The target is a bacterial 4'-phosphopantetheinyl transferase domain-containing protein: MHSIGNDIVDLNLAKVESNWQRKGFLEKQFTKTEQEEIHTSEDPFFKVWLFWSMKEAAYKCYTQSVKKRFFAPKQFECSLLSWNQGVVVFKEIKFYTSSSFDVLYLHTIASEAQKEIKLFSSVLATEELNRAVKERLAALTGIAAEEIEKRKTEVGAPLFYHKKKRLTKACSLSHHGIYGAYLFCLQN

The starting design is a 63-residue minibinder: MITFQPSDANQDEIVAAMRRYAERYPDSPAARRLLRLLRKPRESWTPGDYADISRLIERLLDQ

Folding the sequences together gives this model.
């Protein structure tokens, strides 16, 4: 219902560790339409990673509710509505994406819901993610951060609890290079 | 429509967090190498420095 996902891309690391121009790379992971948009872009490198981050965020959103892990990036078909807003379609399901970026990193979030959902997010050091989520939840709920526990669903999606009370309705964690990112919404 | 906050990464705090994390492992060769690289200002990191820093912090996180 309120499935969410996010993906963080360290653009400096992507430049040194990715050979997106190698034979077969784009054809394996992107639709023909996406490939055309990449090749005609003023910054093809950035477009590759924008589409990739949209696919990854949507995948994470999908797998929060489906107990199956798989690799099918071409089936997550991207369309841009604007420079930072998009839609990913997988098996007739739409995922609405929003991206925030600068020259250093790209952060894309995805949700199935069209309605406004209060989402809490931040980009920071990966080793601080769990502490940061607990501290943010403590501020929002009044529960001491040291009493908040991270757990995982059967598919490995993170959730945060106080005793038997679920605090997050959904949570997505991502990291790449020197950046980590969290995204969550509160349990009602 | 999704409400999304603008980028809020604090670059100085990310570097400081990596330094603090590495300092917890003084006997690790990876931590010592990371600390040496982090002496350089972020603005002066070469692409090779960046790759090395990223790999070293990941190694420390996986131990």
């Amino acid at each position: 219902m309120h499935s969410i996902g996010n993906d963080i891309v360290d653009l400096n690391l992507a430049k040194v560790e990715s050979n997106w121009q190698r034979k077969g790379f784009l054809e394996k992971q992107f639709t023909k339409t996406e490939q055309e948009e990449i090749h005609t872009s003023e910054d093809p490198f950035f477009k590759v990673w924008l589409f990739w981050s949209m696919k990854e965020a949507a995948y994470k959103c999908y797998t929060q509710s489906v107990k199956k892990r798989f690799f099918a990036p071409k089936q997550f078909e991207c369309s841009l509505l604007s420079w930072n807003q998009g839609v990913v379609v997988f098996k007739e399901i739409k995922f609405y994406t929003s991206s925030s970026f600068d020259v250093l990193y790209l952060h894309t979030i995805a949700s199935e819901a069209q309605k406004e959902i209060k989402l809490f997010s931040s980009v920071l050091a990966t080793e601080e993610l769990n502490r940061a989520v607990k501290e943010r939840l403590a501020a929002l709920t009044g529960i001491a951060a040291e009493e908040i526990e991270k757990r995982k669903t059967e598919v490995g999606a993170p959730l945060f609890y106080h005793k038997k009370k679920r605090l997050t309705k959904a949570c997505s964690l991502s990291h790449h290079g020197i950046y980590g990112a969290y995204l969550f919404c509160l349990q009602n | 429509m999704i409400t999304f906050q603008p980028s809020d990464a604090n670059q100085d705090e990310i570097v400081a967090a990596m330094r603090r994390y590495a300092e917890r492992y003084p006997d690790s060769p990876a931590a010592r190498r990371l600390l040496r690289l982090l002496r350089k200002p972020r603005e002066s990191w070469t692409p090779g420095d960046y790759a090395d820093i990223s790999r070293l912090i990941e190694r420390l996180l996986d131990q």

The binder's opening loop lies along target residues including Tyr105, His107 and Ile109. Its first helix meets the target's Leu124, Glu127, Ile178 and Tyr179, while its third helix reaches Asp10, Asn12 and Leu13. All structures and binding effects here are computed, not measured. Each variant is built on the best design so far, called the template.

Q: Should F4E, P6G and A9P go into the affinity-maturation round?

A: No; they are predicted to undermine binding severely. In the template's opening loop, Phe4 rests against target Ser100, His107 and Ile109, Pro6 grazes Ser100, and Ala9 makes a backbone hydrogen bond to Tyr105. The variant cannot be placed reliably. Trading a ring for a charge or altering loop flexibility could be responsible, but no replacement is isolated.

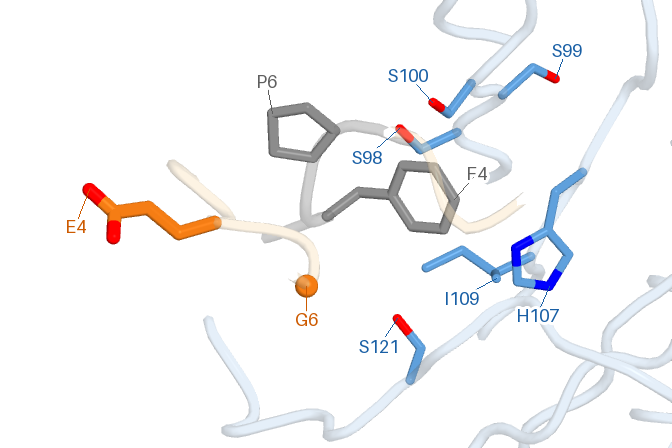
F4E and P6G overlaid on the template's pose, with old side chains gray, new ones orange and target residues, including Ser100, His107 and Ile109, blue. Dashes in these pictures mark polar contacts in a single prediction; a bond that most other predictions lack is treated as absent in the text.

Q: Is D8P something I'd regret ordering, binding-wise?

A: No, it improves predicted binding and joins the template. Binder Asp8 only brushes target Tyr105; proline brushes Val123 too, and binder Pro6 settles against target Ser100. Proline restricts the backbone, so it may help hold the loop in a suitable shape.

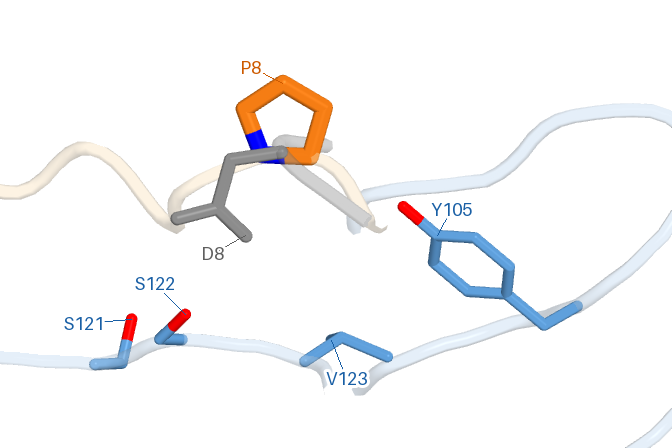
D8P beside target Tyr105 and Val123.

Q: Relative to the template, would M1A with Y50H be expected to raise or lower binding?

A: Raise it, most likely, and both are kept. Binder Ala1 makes a backbone hydrogen bond with target Gln114, which Met1 lacks in this template. In the third helix, Tyr50 engages only target Asn12, whereas histidine hydrogen-bonds to Asp10 and also nestles against Asn12, Leu13 and Ile178. The smaller polar ring may suit this partly polar patch.

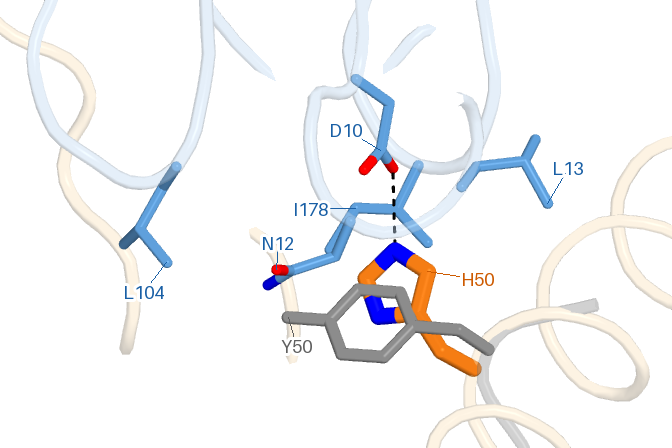
Y50H among target Asp10, Asn12, Leu13 and Ile178.

Q: Should the reversal H50Y go into the maturation round?

A: No; modelled binding falls sharply. The restored tyrosine touches only target Asn12, giving up the hydrogen bond to Asp10. Because binder Ala1 stays, this variant isolates position 50 and shows that histidine matters in its own right.

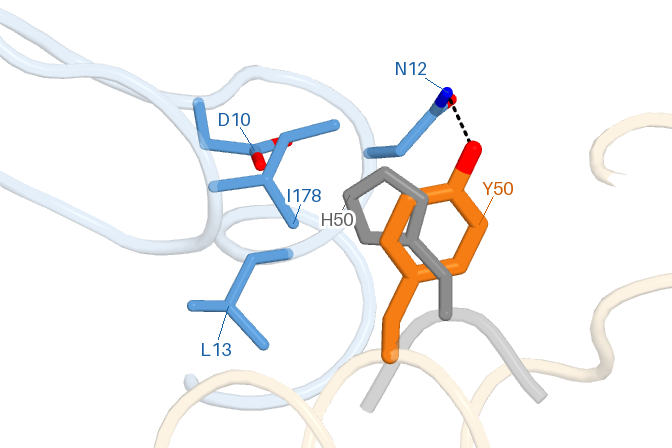
H50Y with target Asp10, Asn12, Leu13 and Ile178.

Q: Would I regret ordering H50Y together with L61F?

A: Probably; predicted binding gets much worse. Binder Phe61 lies against target Thr126 and Glu127, as leucine does, and this time Tyr50 retains histidine's contacts. The contacts therefore do not explain the drop. Since H50Y is very costly alone, L61F cannot be judged separately.

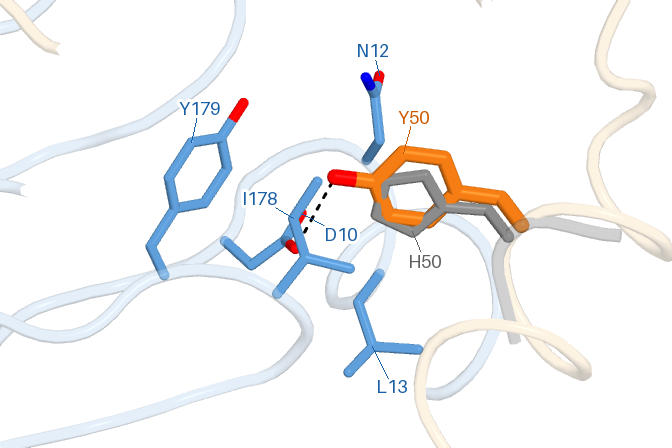
H50Y near target Asp10, Asn12, Ile178 and Tyr179.

Q: Would S7Q with I14V be expected to raise or lower binding?

A: Neither; it would likely stay about level, so the template stands. Binder Ser7 has no stable partner, while Gln7 forms backbone hydrogen bonds with target Ser121, Ser122 and Val123. In the first helix, Val14 keeps isoleucine's contacts with target Leu124, Ala125, Ile178 and Tyr179. Both replacements may be neutral, or their effects may cancel.

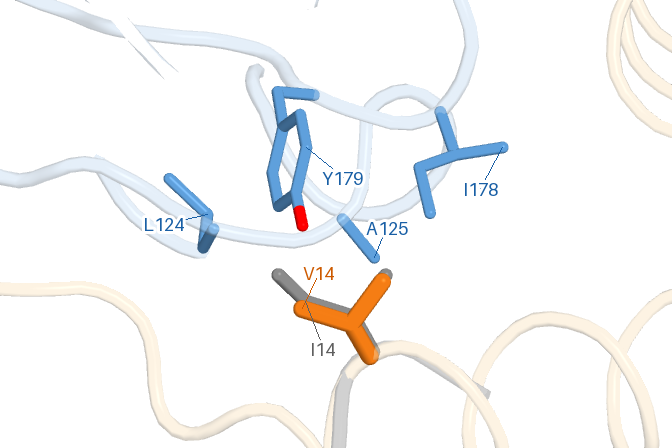
I14V against target Leu124, Ala125, Ile178 and Tyr179.

Q: Does I57L belong in the maturation round?

A: It is optional; computed binding seems unaffected, and the template keeps Ile57. This third-helix residue skims target Glu127 and Gly177, and leucine adds only a light touch on Ile178. Such loose contact plausibly tolerates either hydrophobic shape.

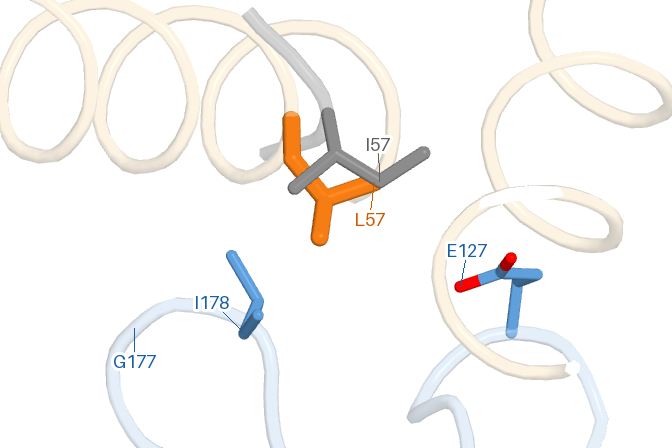
I57L beside target Glu127, Gly177 and Ile178.

Q: Is a variant with F4T, M18H and E58N one I'd regret ordering?

A: No, it improves predicted binding and becomes the template. In the first helix, His18 preserves methionine's backbone hydrogen bond to target Glu127 and its packing against Ile178. It adds contact with Ala125 and hydrogen bonds to Glu127 and the Ile178 backbone. Binder Thr4 gives up phenylalanine's packing around target His107 and Ile109, while Asn58, like Glu58, hardly reaches target His175. Binder His50 also loses target Asp10 and Leu13. The new hydrogen bonds may outweigh these losses, but the credit belongs to the trio.

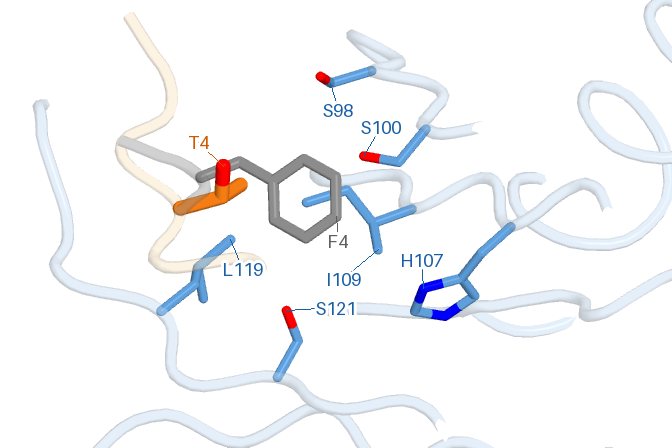
F4T with target His107, Ile109 and Leu119.

Q: Would I14F be expected to raise or lower binding?

A: Lower it, most likely, and by a lot. Binder Phe14 retains target Leu124 and Tyr179 and reaches Val123, but loses Ala125 and Ile178. Binder His18 also loses its backbone hydrogen bond to target Glu127. The ring seems too bulky for this hydrophobic patch and may displace the helix.

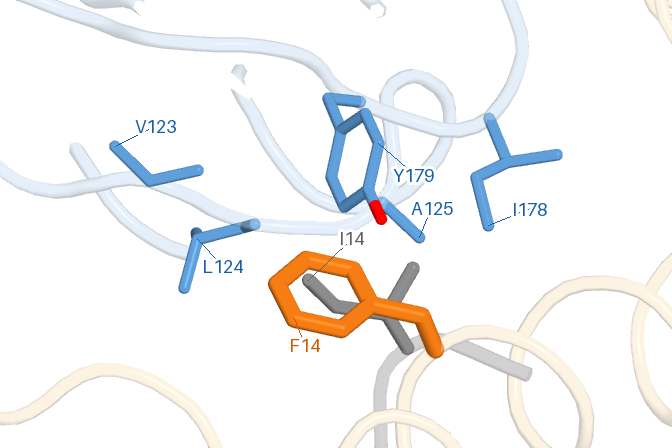
I14F among target Val123, Leu124, Ile178 and Tyr179.

Q: Should R20T go into the maturation round?

A: No; it is predicted to weaken binding greatly. Neither arginine nor threonine at this first-helix position holds a lasting target contact, so the contacts offer no direct explanation. Threonine's branching near the backbone is generally less favorable in helices, which might unsettle this one.

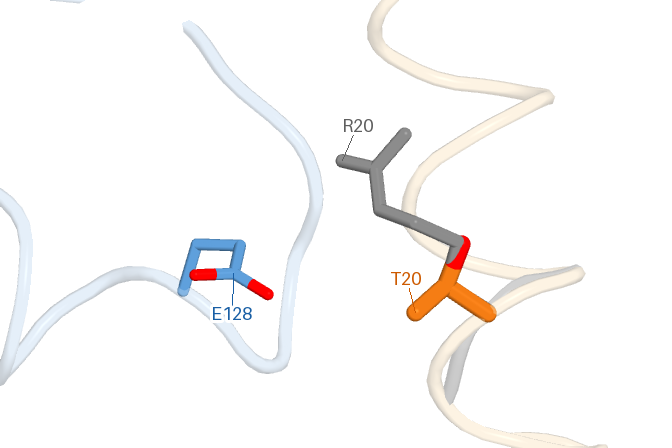
R20T with target Glu128.

Q: Would I regret ordering I2Q, T3M and Q11Y together?

A: Probably; modelled binding gets worse. Binder Gln11 packs against target Leu104 and Tyr179 and hydrogen-bonds to the latter. Tyrosine keeps Leu104 but exchanges Tyr179 for Ile178, forfeiting the bond. In the binder's loop, Gln2 loosens isoleucine's contact with target Leu119, and position 3 stays peripheral. Either loss could contribute.

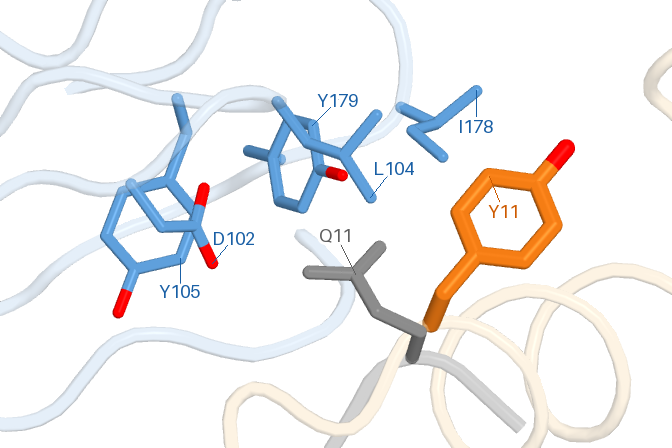
Q11Y near target Leu104, Ile178 and Tyr179.

Q: Relative to the template, would P47V with I53F raise or lower predicted binding?

A: Lower it substantially, most likely. In the third helix, Val47 meets target Val16 as proline does, while Phe53 presses on target Gly177 and Ile178, where isoleucine only grazes Ile178. Meanwhile, binder Gln11 loses target Leu104 and Tyr179, hydrogen bond included. The added bulk may gain local contact at the first helix's expense.

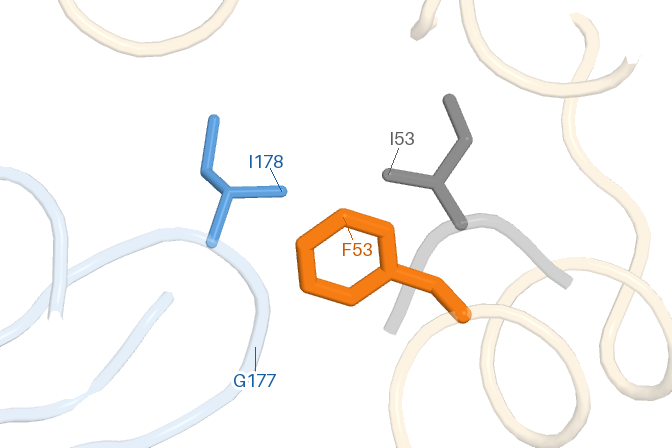
I53F beside target Gly177 and Ile178.

Q: Should P8I and L61Q be taken into maturation?

A: No; they seem to undermine computed binding. Binder Ile8 brushes target Tyr105 just as proline does, but lacks its backbone restraint. Binder Gln61 trades leucine's packing against target Thr126 and Glu127 for a hydrogen bond to Glu127. A looser loop, lost packing or both could account for the decline.

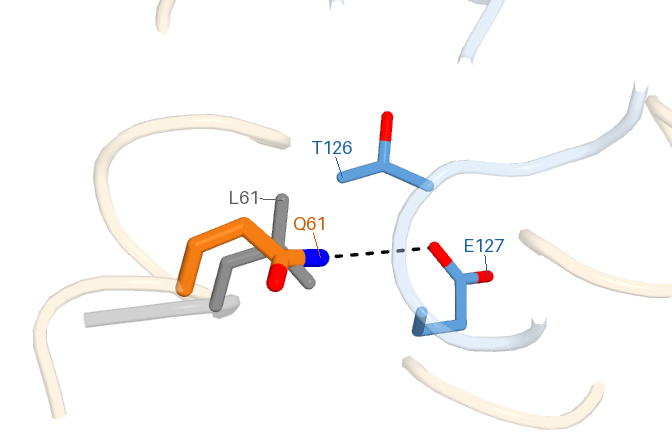
L61Q with target Thr126 and Glu127.

Q: Is the combination of I2Y, T4Y and I14Y something I'd regret ordering?

A: Probably; predicted binding gets far worse. In the template, Ile2 and, more lightly, Thr4 touch target Leu119, while Ile14 fills the patch around target Leu124 and Ile178. The variant has no dependable pose from which to read contacts. Crowding at position 14 would agree with I14F, though the other tyrosines may contribute.

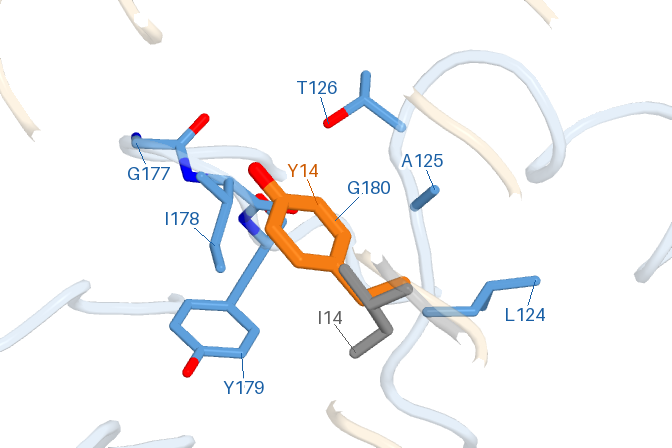
I14Y overlaid on the template's pose, with target Leu124, Ala125, Ile178 and Tyr179.

Q: Would A1M with A9P be expected to raise or lower binding?

A: Neither; it would likely be unchanged, and the template stays. Binder Met1 lies against target Thr97, Ile109 and Leu119, whereas alanine makes only glancing contacts. Binder Pro9 keeps alanine's packing against target Tyr105 and Val123 but loses the backbone hydrogen bond, consistent with proline's missing amide hydrogen. A9P is thus tolerated in this company.

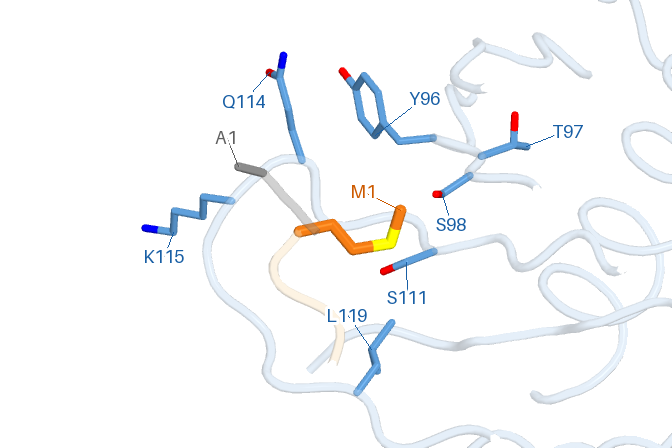
A1M near target Thr97, Gln114 and Leu119.

The best design overall carries M1A, F4T, D8P, M18H, Y50H and E58N, and is predicted to bind far better than the start, with a confidently modelled interface: AITTQPSPANQDEIVAAHRRYAERYPDSPAARRLLRLLRKPRESWTPGDHADISRLINRLLDQ

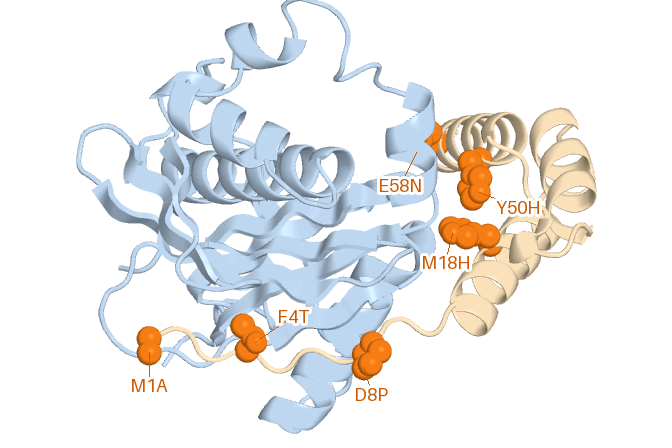
The whole final complex, with the target pale blue, the binder pale orange and side chains that differ from the start as orange spheres.

The predictions favor a binder whose first helix fits closely around target Ile178 and Tyr179. Binder position 14 suits a compact aliphatic side chain, isoleucine or perhaps valine. Flanking it, Gln11 and His18 combine packing with hydrogen bonds to target Tyr179 and Glu127 respectively, although neither is tested alone. Binder Tyr21 and Trp45 add packing against target Glu127 and Ile178.

In the third helix, the predictions clearly prefer histidine to tyrosine at position 50, beside target Asn12, and the best design keeps hydrophobic Leu61 against target Thr126 and Glu127. The opening loop benefits from proline at position 8, with Ala9 resting on target Tyr105 and Val123. The predictions argue against aromatic rings at binder position 14, threonine in place of Arg20 and, less certainly, extra bulk at position 53 or replacements that pull Gln11 away from target Tyr179.